Client: What is the target, and where does the binder sit on it?

Consultant: It is an acyl dehydratase from Sulfobacillus. The binder, a nanobody, sits against a set of strands and their adjoining loops. Nothing here is measured in a lab: the structures are modelled, and every outcome is a computed judgement of the interface.

Client: These are the starting sequences.

Target: MFDRNFESFNVGDTYISSSRTIRPEDIDIFAEWSGDHYPLHTDETYAKSTRYGERILHGLGTLSISFGLIPLKAPEVIALYGLDHVRFLRPVTIGMAIHVRLVCTNLRHHEQGGIVQVHMTTEDHDGNPLMSAEITMLMRRQS

Nanobody: QVQLQESGGGLVQPGGSLRLSCAASGTLVSDDLMGWYRQAPGKERELVASINVDGNTGYAESVEGRFTISRDNVKNTLYLQMNSLKPEDTAMYYCRDLDTGSWGQGTQVTVSS

Structure prediction before any mutation:
């Protein structure tokens, strides 16, 4: 999706990523790296006692993995300009295969490049939404 | 449970206008990224207009300048004003809440003389 210059984008452009299966190590790595050791993610006994019934991936872990499924190309990407309206819709559990679906929703000029806004949905294997966000990327203009 | 109900489709002559409505329940049109999609026969659904929480709008090139997305937060209703309609605009039109992934049932727009 973010592998071309600003002028090549159209509202309505779509991208569907490859799938990634969530492993226990993904949760453990995110907890260690981020410092978020809340027991819902890290303690099987505690998580079993909750309405979720098992350990779930951190919402921000899902966001991070989801962004990693999107192709980015230097030097076309100048910066991640913003994330807005992030929703965590369903729990993400060990063994789930997830992928992202993008649609370009808005394009506008910026002093430093072109603003490309896309709506990201992270989906399970059946296409059920797990999270959504609006991504704003600052993209290089064709010079 | 999100429910979206479109209305306002119909048969119209080229150059005419229609206003589509999408009544929402189980969600607020003010709180989510909302959009209108269309599906012509033999084609996939395509996004034609979007409006985000801040009121920023985006339009597909094929409809820009002719279509206007808006919402009424009191009535919890999304609108698509379609002007200068062309035969190429003939499609089933769907309201979508992009954050929840919910779709309406669709309303048919047919542009023919």
């Amino acid at each position: 999706m973010f592998d071309r210059n600003f002028e090549s984008f159209n509202v309505g452009d779509t991208y569907i990523s490859s799938s990634r299966t969530i492993r226990p190590e993904d949760i453990d790595i995110f907890a260690e790296w981020s410092g978020d050791h809340y027991p819902l993610h890290t303690d099987e006994t505690y998580a079993k006692s909750t309405r979720y019934g098992e350990r779930i991936l951190h919402g921000l872990g899902t966001l991070s993995i989801s962004f990693g499924l999107i192709p980015l190309k230097a030097p076309e990407v100048i910066a991640l300009y913003g994330l807005d309206h992030v929703r965590f819709l369903r729990p993400v559990t060990i063994g789930m295969a997830i992928h992202v679906r993008l649609v370009c929703t808005n394009l506008r000029h910026h002093e430093q490049g072109g603003i490309v806004q896309v709506h990201m949905t992270t989906e399970d294997h059946d296409g059920n939404p797990l999270m959504s966000a609006e991504i704003t990327m600052l993209m290089r203009r064709q010079s | 449970q999100v429910q979206l109900q479109e209305s306002g489709g119909g048969l119209v002559q080229p150059g005419g206008s229609l206003r589509l409505s999408c009544a929402a329940s189980g969600t607020l049109v003010s709180d989510d990224l909302m959009g209108w999609y269309r599906q012509a026969p033999g084609k996939e659904r395509e996004l034609v207009a979007s409006i985000n929480v801040d009121g920023n709008t985006g339009y597909a090139e094929s409809v820009e300048g002719r279509f206007t997305i808006s919402r009424d937060n009191v009535k919890n209703t999304l609108y698509l004003q379609m002007n200068s309609l062309k035969p190429e605009d003939t499609a089933m039109y769907y309201c979508r809440d992009l954050d929840t992934g919910s779709w309406g049932q669709g309303t048919q727009v047919t542009v023919s003389s």

Numbering is sequential along each chain, with no antibody scheme. How do the two meet?

Consultant: In the nanobody's CDR1, the Asp31 backbone hydrogen-bonds to target His85, and Leu33 rests on target His119. Framework Leu47 lies against target Val103 and Thr105. In CDR2, Ser50 bonds to the backbone of target Thr105, Asn52 bonds to target Glu134, and Val53 leans on His85. In CDR3, Leu98 lies against His119, while Asp99 bonds to both histidines and target Ser132.

Client: Every substitution I ask about is in the nanobody. Is binding lost in the first candidate, Asp31 to Phe with Val53 to Asn?

Consultant: Yes, predicted binding declines steeply. Both original residues contact target His85, and the variant has no reliable placement on the target. Disturbing that histidine's surroundings may be the cause, but neither substitution can be singled out. The starting design remains the current lead.

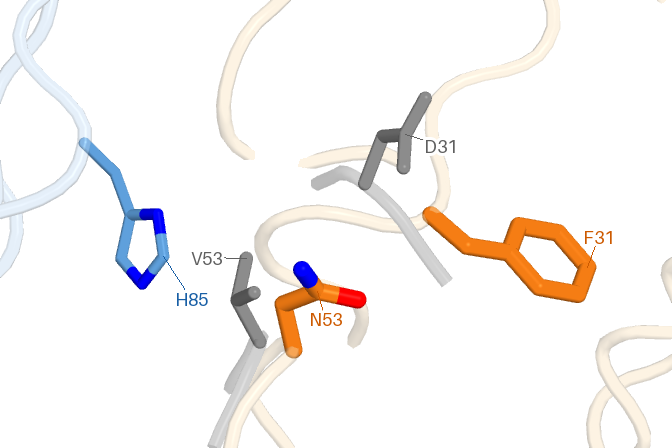
Asp31 to Phe and Val53 to Asn near target His85, with old side chains gray, new ones orange and target residues blue. Each close-up shows one of several predicted models, with close polar atoms joined by dashes; the discussion ignores those that don't recur across predictions.

Client: Should Thr100 to Val go into the affinity-maturation round?

Consultant: Optional; predicted binding seems unaffected. This CDR3 threonine only grazes target Pro129, and the similarly sized valine does the same. The current lead keeps threonine.

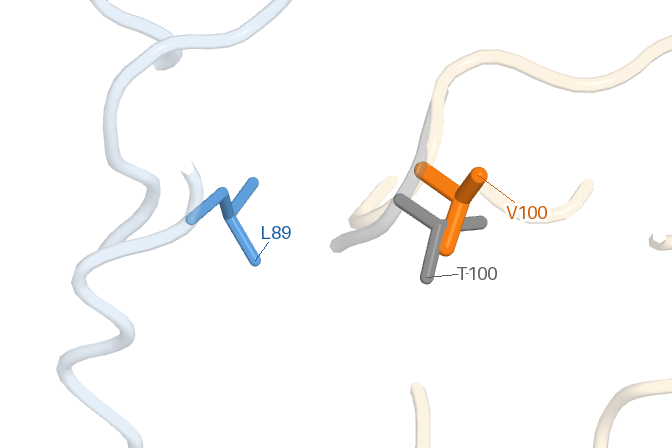
Thr100 to Val, shown with target Leu89.

Client: Which direction does affinity move with Thr100 to Leu?

Consultant: Upward, in the prediction. Leucine still grazes target Pro129 and now also brushes target Leu89. Since valine makes no difference, the benefit probably comes from a longer nonpolar side chain reaching this hydrophobic spot. This candidate becomes the current lead.

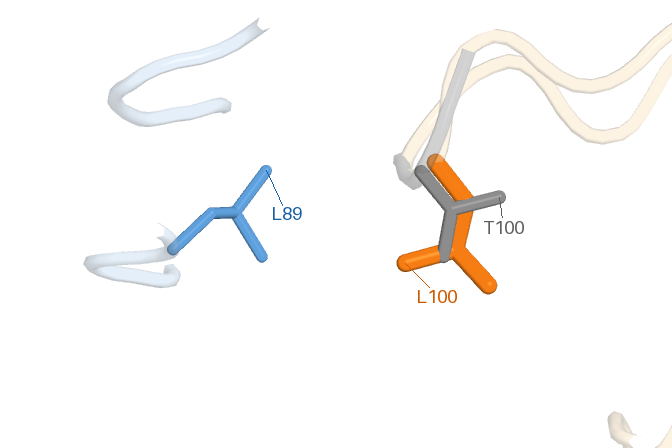
Thr100 to Leu, shown with target Leu89.

Client: With Asp31 to Glu, Val53 to Leu and Leu98 to Phe, does the binder become less sticky?

Consultant: Yes, it is predicted to be less sticky. In the current lead, the Asp31 backbone bonds to target Arg87, whereas Glu31 merely skims target His85. Leu53 stays against His85, and Phe98 keeps its contacts with target His119 while adding Thr105. Nanobody Asp99 settles against His85 but loses its bond to His119, and Asn52 loses its bond to target Glu134. The added bulk may displace these polar partners, so the set is dropped.

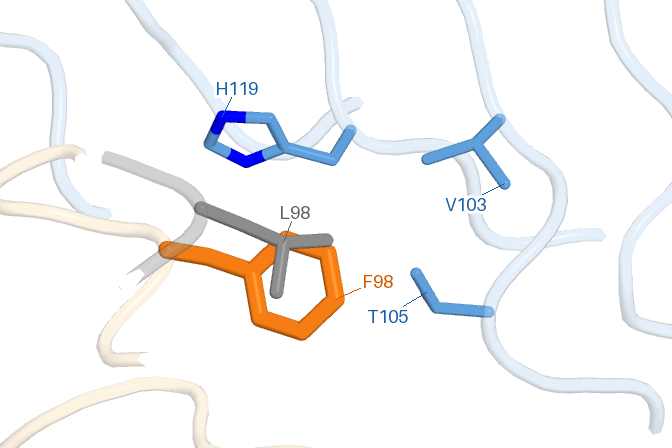
Leu98 to Phe, shown with target Val103, Thr105 and His119.

Client: Is binding lost with Asp31 to His, Gly58 to Ser and Tyr59 to Phe?

Consultant: Yes, predicted binding falls sharply, and no dependable complex emerges. In the current lead, Asp31 has its backbone bond to target Arg87, Gly58 in CDR2 lightly touches target Val11, Thr105 and Asn106, and Tyr59 grazes Val11. Any of these substitutions could be responsible, and none is kept.

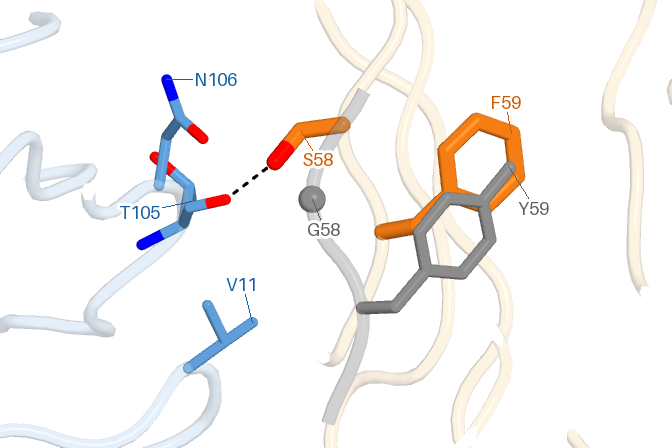
Gly58 to Ser and Tyr59 to Phe, shown with target Val11, Thr105 and Asn106.

Client: Should Asp54 to Lys go into the maturation round?

Consultant: Optional; predicted binding is about the same. The CDR2 aspartate has no consistent partner, while lysine forms a salt bridge with target Asp84. Exposed salt bridges often gain little because both charges are already well hydrated, which may apply here. Asp54 stays.

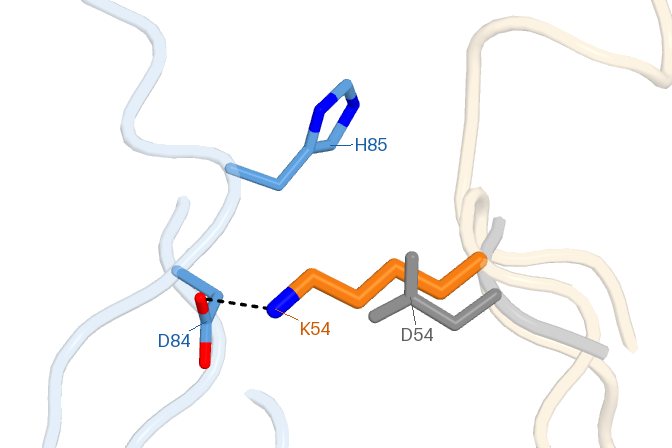
Asp54 to Lys, shown with target Asp84 and His85.

Client: Which way does affinity move with Asn52 to Phe, Thr57 to Ile and Tyr59 to His?

Consultant: Downward, as modelled. Phe52 gives up the hydrogen bond to target Glu134 and lies against Asp84, His85 and Glu134, a polar patch that probably suits an aromatic ring poorly. Positions 57 and 59 keep their faint contacts with target Asn106 and Val11, respectively. Nanobody Asn56 gains a bond to target Gln117, but Asp99 loses its bond to His119. The cause cannot be isolated, and the current lead stands.

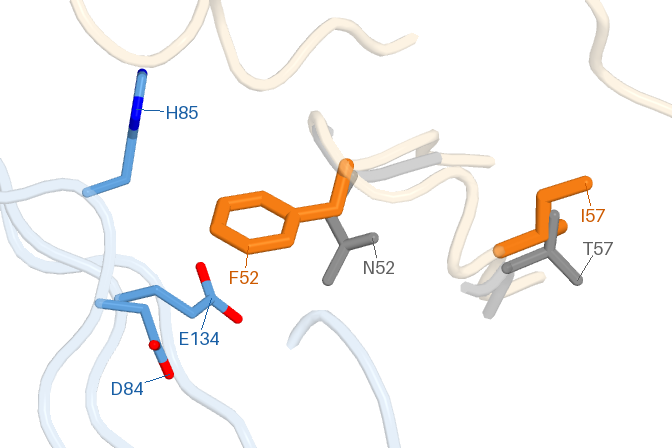
Asn52 to Phe and Thr57 to Ile, shown with target Asp84, His85 and Glu134.

Client: Does Gly58 to Lys make the binder less sticky?

Consultant: Yes, far less sticky in the prediction, with no trustworthy docking arrangement. Glycine comes close to target Val11, Thr105 and Asn106 despite having no side chain, so there may be no room for lysine. It is rejected.

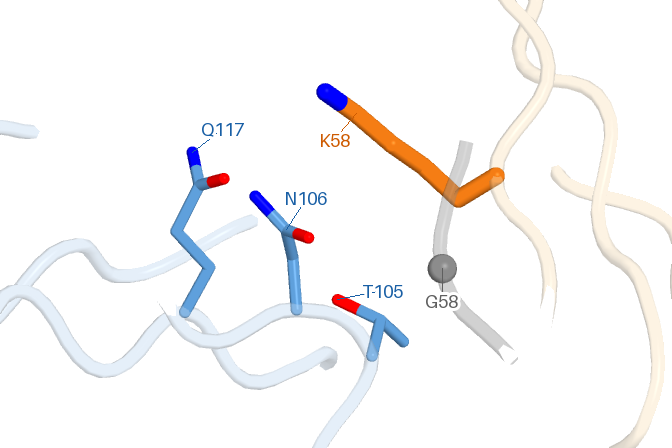
Gly58 to Lys, shown with target Thr105, Asn106 and Gln117.

Client: Is binding lost with Asp32 to Asn?

Consultant: No, it is predicted to be preserved. This CDR1 residue trades a salt bridge with target Arg87 for a hydrogen bond to the same arginine, suggesting that the charge is dispensable. The current lead is unchanged.

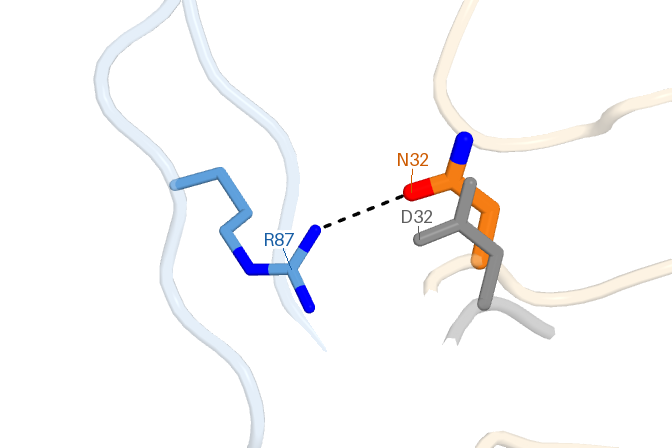
Asp32 to Asn, shown with target Arg87.

Client: Should Asp99 to Gln go into the maturation round?

Consultant: No; it seems to undermine predicted binding. The aspartate hydrogen-bonds to target His119, while glutamine instead lies along Arg87 and bonds to Ser132. A short carboxylate is a good acceptor for histidine, and the longer, neutral amide apparently cannot replace it.

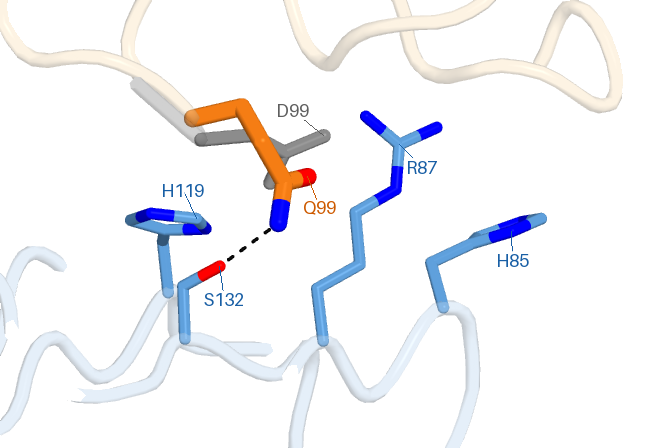
Asp99 to Gln, shown with target His85, Arg87, His119 and Ser132.

Client: Where does affinity go with Gly58 to Leu?

Consultant: Steeply downward, by prediction. Glycine's light contacts with target Val11, Thr105 and Asn106 give way to a complex with no settled arrangement. Nonpolar leucine fares as badly as charged lysine, pointing to limited space or a backbone shape that needs glycine. Gly58 stays.

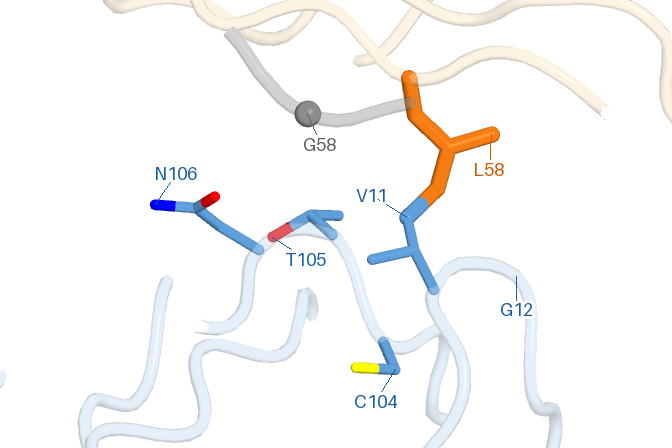
Gly58 to Leu, shown with target Val11, Thr105 and Asn106.

Client: Is the binder less sticky with Val53 to Pro, Leu98 to Gly and Asp99 to Glu?

Consultant: Yes, it is expected to be much less sticky, and it cannot be placed with confidence. Val53 normally leans on target His85, and both CDR3 residues engage target His119. Proline constrains the backbone, glycine removes the leucine's packing surface, and glutamate moves the charge outward. Any could matter, and all are discarded.

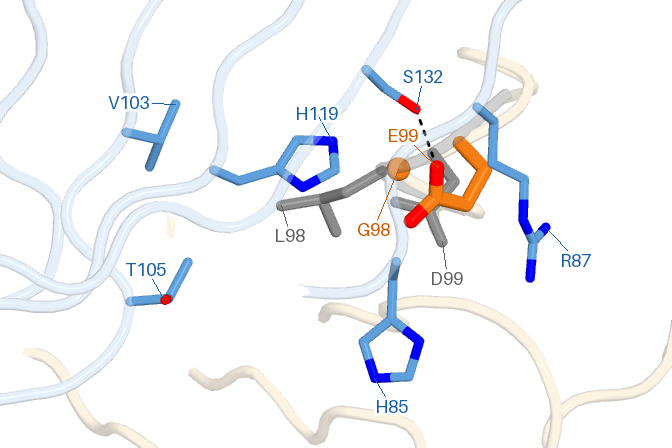
Leu98 to Gly and Asp99 to Glu, shown with target residues including His85, His119 and Ser132.

Client: Is binding lost with Ser50 to Leu?

Consultant: Yes, the predicted loss is large, leaving no credible bound arrangement. Serine hydrogen-bonds to the backbone of target Thr105. Leucine's side chain cannot, and it probably crowds the strand as well. Ser50 stays.

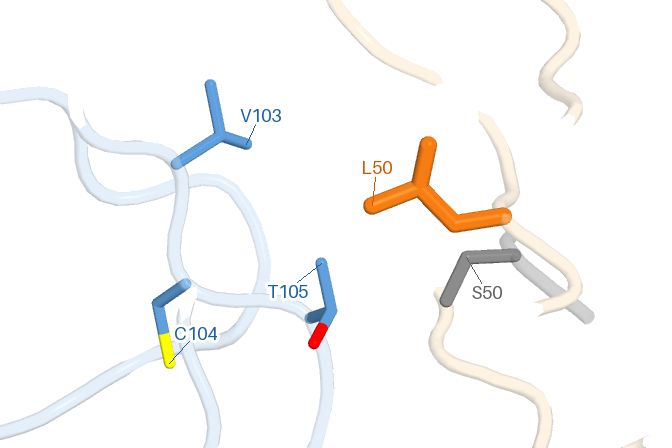
Ser50 to Leu, shown with target Val103, Cys104 and Thr105.

Client: Should Leu28 to Asp, Leu33 to Pro and Asn52 to Ser go into the maturation round?

Consultant: Yes; together they seem to boost predicted binding. Position 28 in CDR1 has no regular target contact before or after. Where Leu33 rests on target His119, Pro33 nestles against His85 and Glu134. Ser52 only brushes Glu134, giving up the asparagine's hydrogen bond, and nanobody Asp99 now fits against target Ser132. Compact residues may let the loops seat more closely, though no single substitution can take the credit. This is now the current lead.

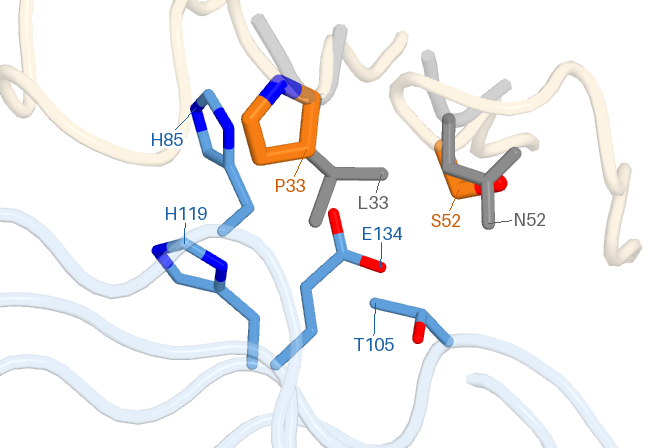
Leu33 to Pro and Asn52 to Ser, shown with target His85, Thr105, His119 and Glu134.

Client: Which direction does affinity move with Asn56 to Asp?

Consultant: Nowhere; predicted affinity stays about level. The CDR2 asparagine just skims target Asn106 and Gln117, and aspartate has no lasting contact, so little seems to be at stake. The current lead keeps asparagine.

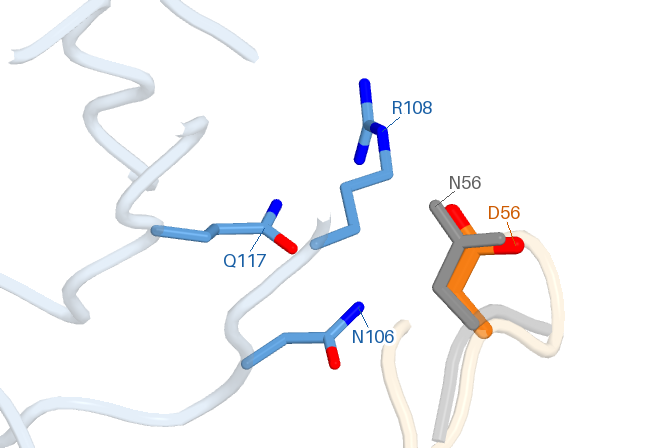
Asn56 to Asp, shown with target Asn106, Arg108 and Gln117.

Client: Does Val53 to Ala make the binder less sticky?

Consultant: No, it is predicted to become stickier. Alanine still sits against target His85, and its backbone gains a hydrogen bond to target Glu134, plausibly because the smaller side chain allows a closer approach. Target Arg87 loses its backbone bond with nanobody Asp31 and its salt bridges with Asp32 and Asp99, so those links appear expendable. Ala53 joins the current lead.

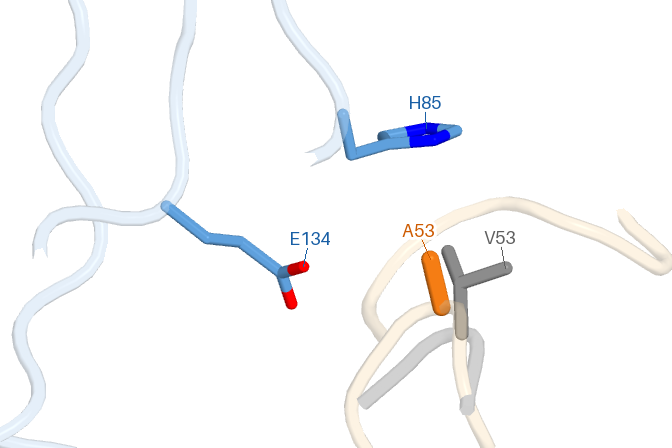
Val53 to Ala, shown with target His85 and Glu134.

Client: Is binding lost with Asp32 to Thr plus Asn56 to Asp?

Consultant: No, the prediction shows a gain. Position 32 grazes target His85 either way, and position 56 shifts its faint contact from target Gln117 to Asn106. These contacts do not explain the improvement. Asp56 alone is neutral in an earlier background, but Thr32 is untested alone, so the credit stays with the pair. Both enter the current lead.

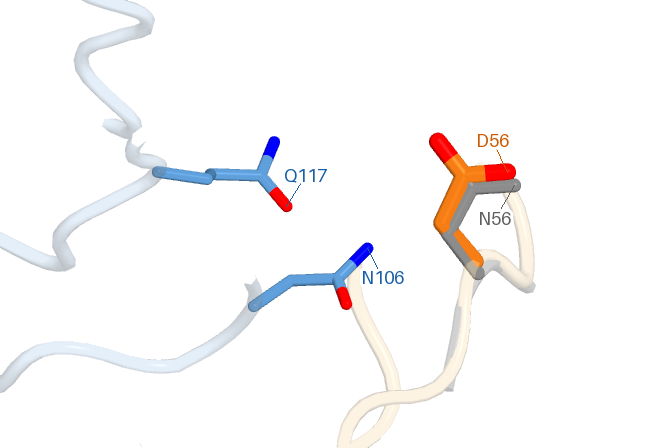
Asn56 to Asp, shown with target Asn106 and Gln117.

Client: Should Asp99 to Asn go into the maturation round?

Consultant: No; predicted binding weakens. Asparagine keeps the bonds to target His119 and Ser132 and the fit against Ser132, but loses the bond to His85. It is nearly the same size as aspartate, so this result and the glutamine one suggest that the carboxylate itself matters. Asp99 stays.

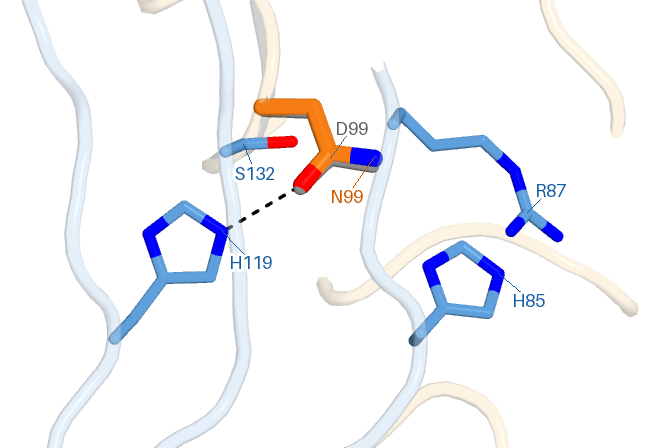
Asp99 to Asn, shown with target His85, Arg87, His119 and Ser132.

Client: Which design is best overall?

Consultant: The current lead, carrying Asp28, Thr32, Pro33, Ser52, Ala53, Asp56 and Leu100. Its modelled interface is confident, and it is predicted to bind far better than the starting design.

Its sequence is: QVQLQESGGGLVQPGGSLRLSCAASGTDVSDTPMGWYRQAPGKERELVASISADGDTGYAESVEGRFTISRDNVKNTLYLQMNSLKPEDTAMYYCRDLDLGSWGQGTQVTVSS

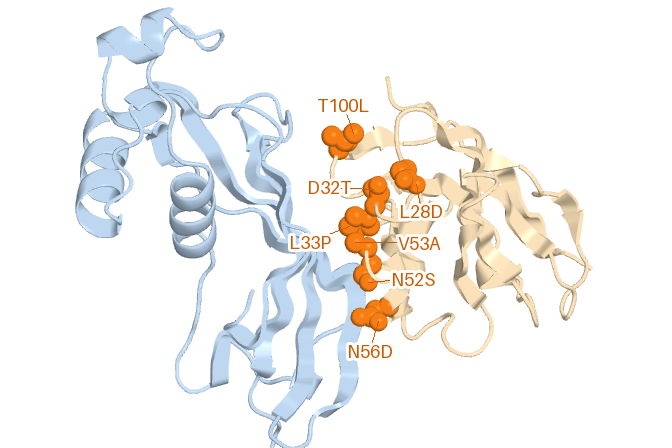
The whole final complex, with the target pale blue, the nanobody pale orange and side chains that differ from the start as orange spheres.

Client: So what does this target want from a binder?

Consultant: The predictions favor a close fit around target His85, His119 and Glu134. Nanobody Asp99 supplies a short carboxylate that bonds to both histidines and Ser132. Ala53 is small, touching His85 while its backbone bonds to Glu134. Pro33, which arrives in a group with Ser52, lies against both histidines and Glu134, and Leu98 covers His119.

Along target Thr105, they favor the small hydroxyl side chain of Ser50 and glycine at 58, with Leu47 resting on target Gly12 and Thr105. Position 100 does best with a nonpolar side chain long enough to reach target Leu89.

They argue against bulk at nanobody positions 50 and 58, against neutral amides at 99 and, less certainly because those substitutions come in groups, against larger residues at 52 and 53. Salt bridges to target Asp84 or Arg87 seem to add little to predicted binding, and the best design even tolerates its Asp54 near the like-charged Asp84.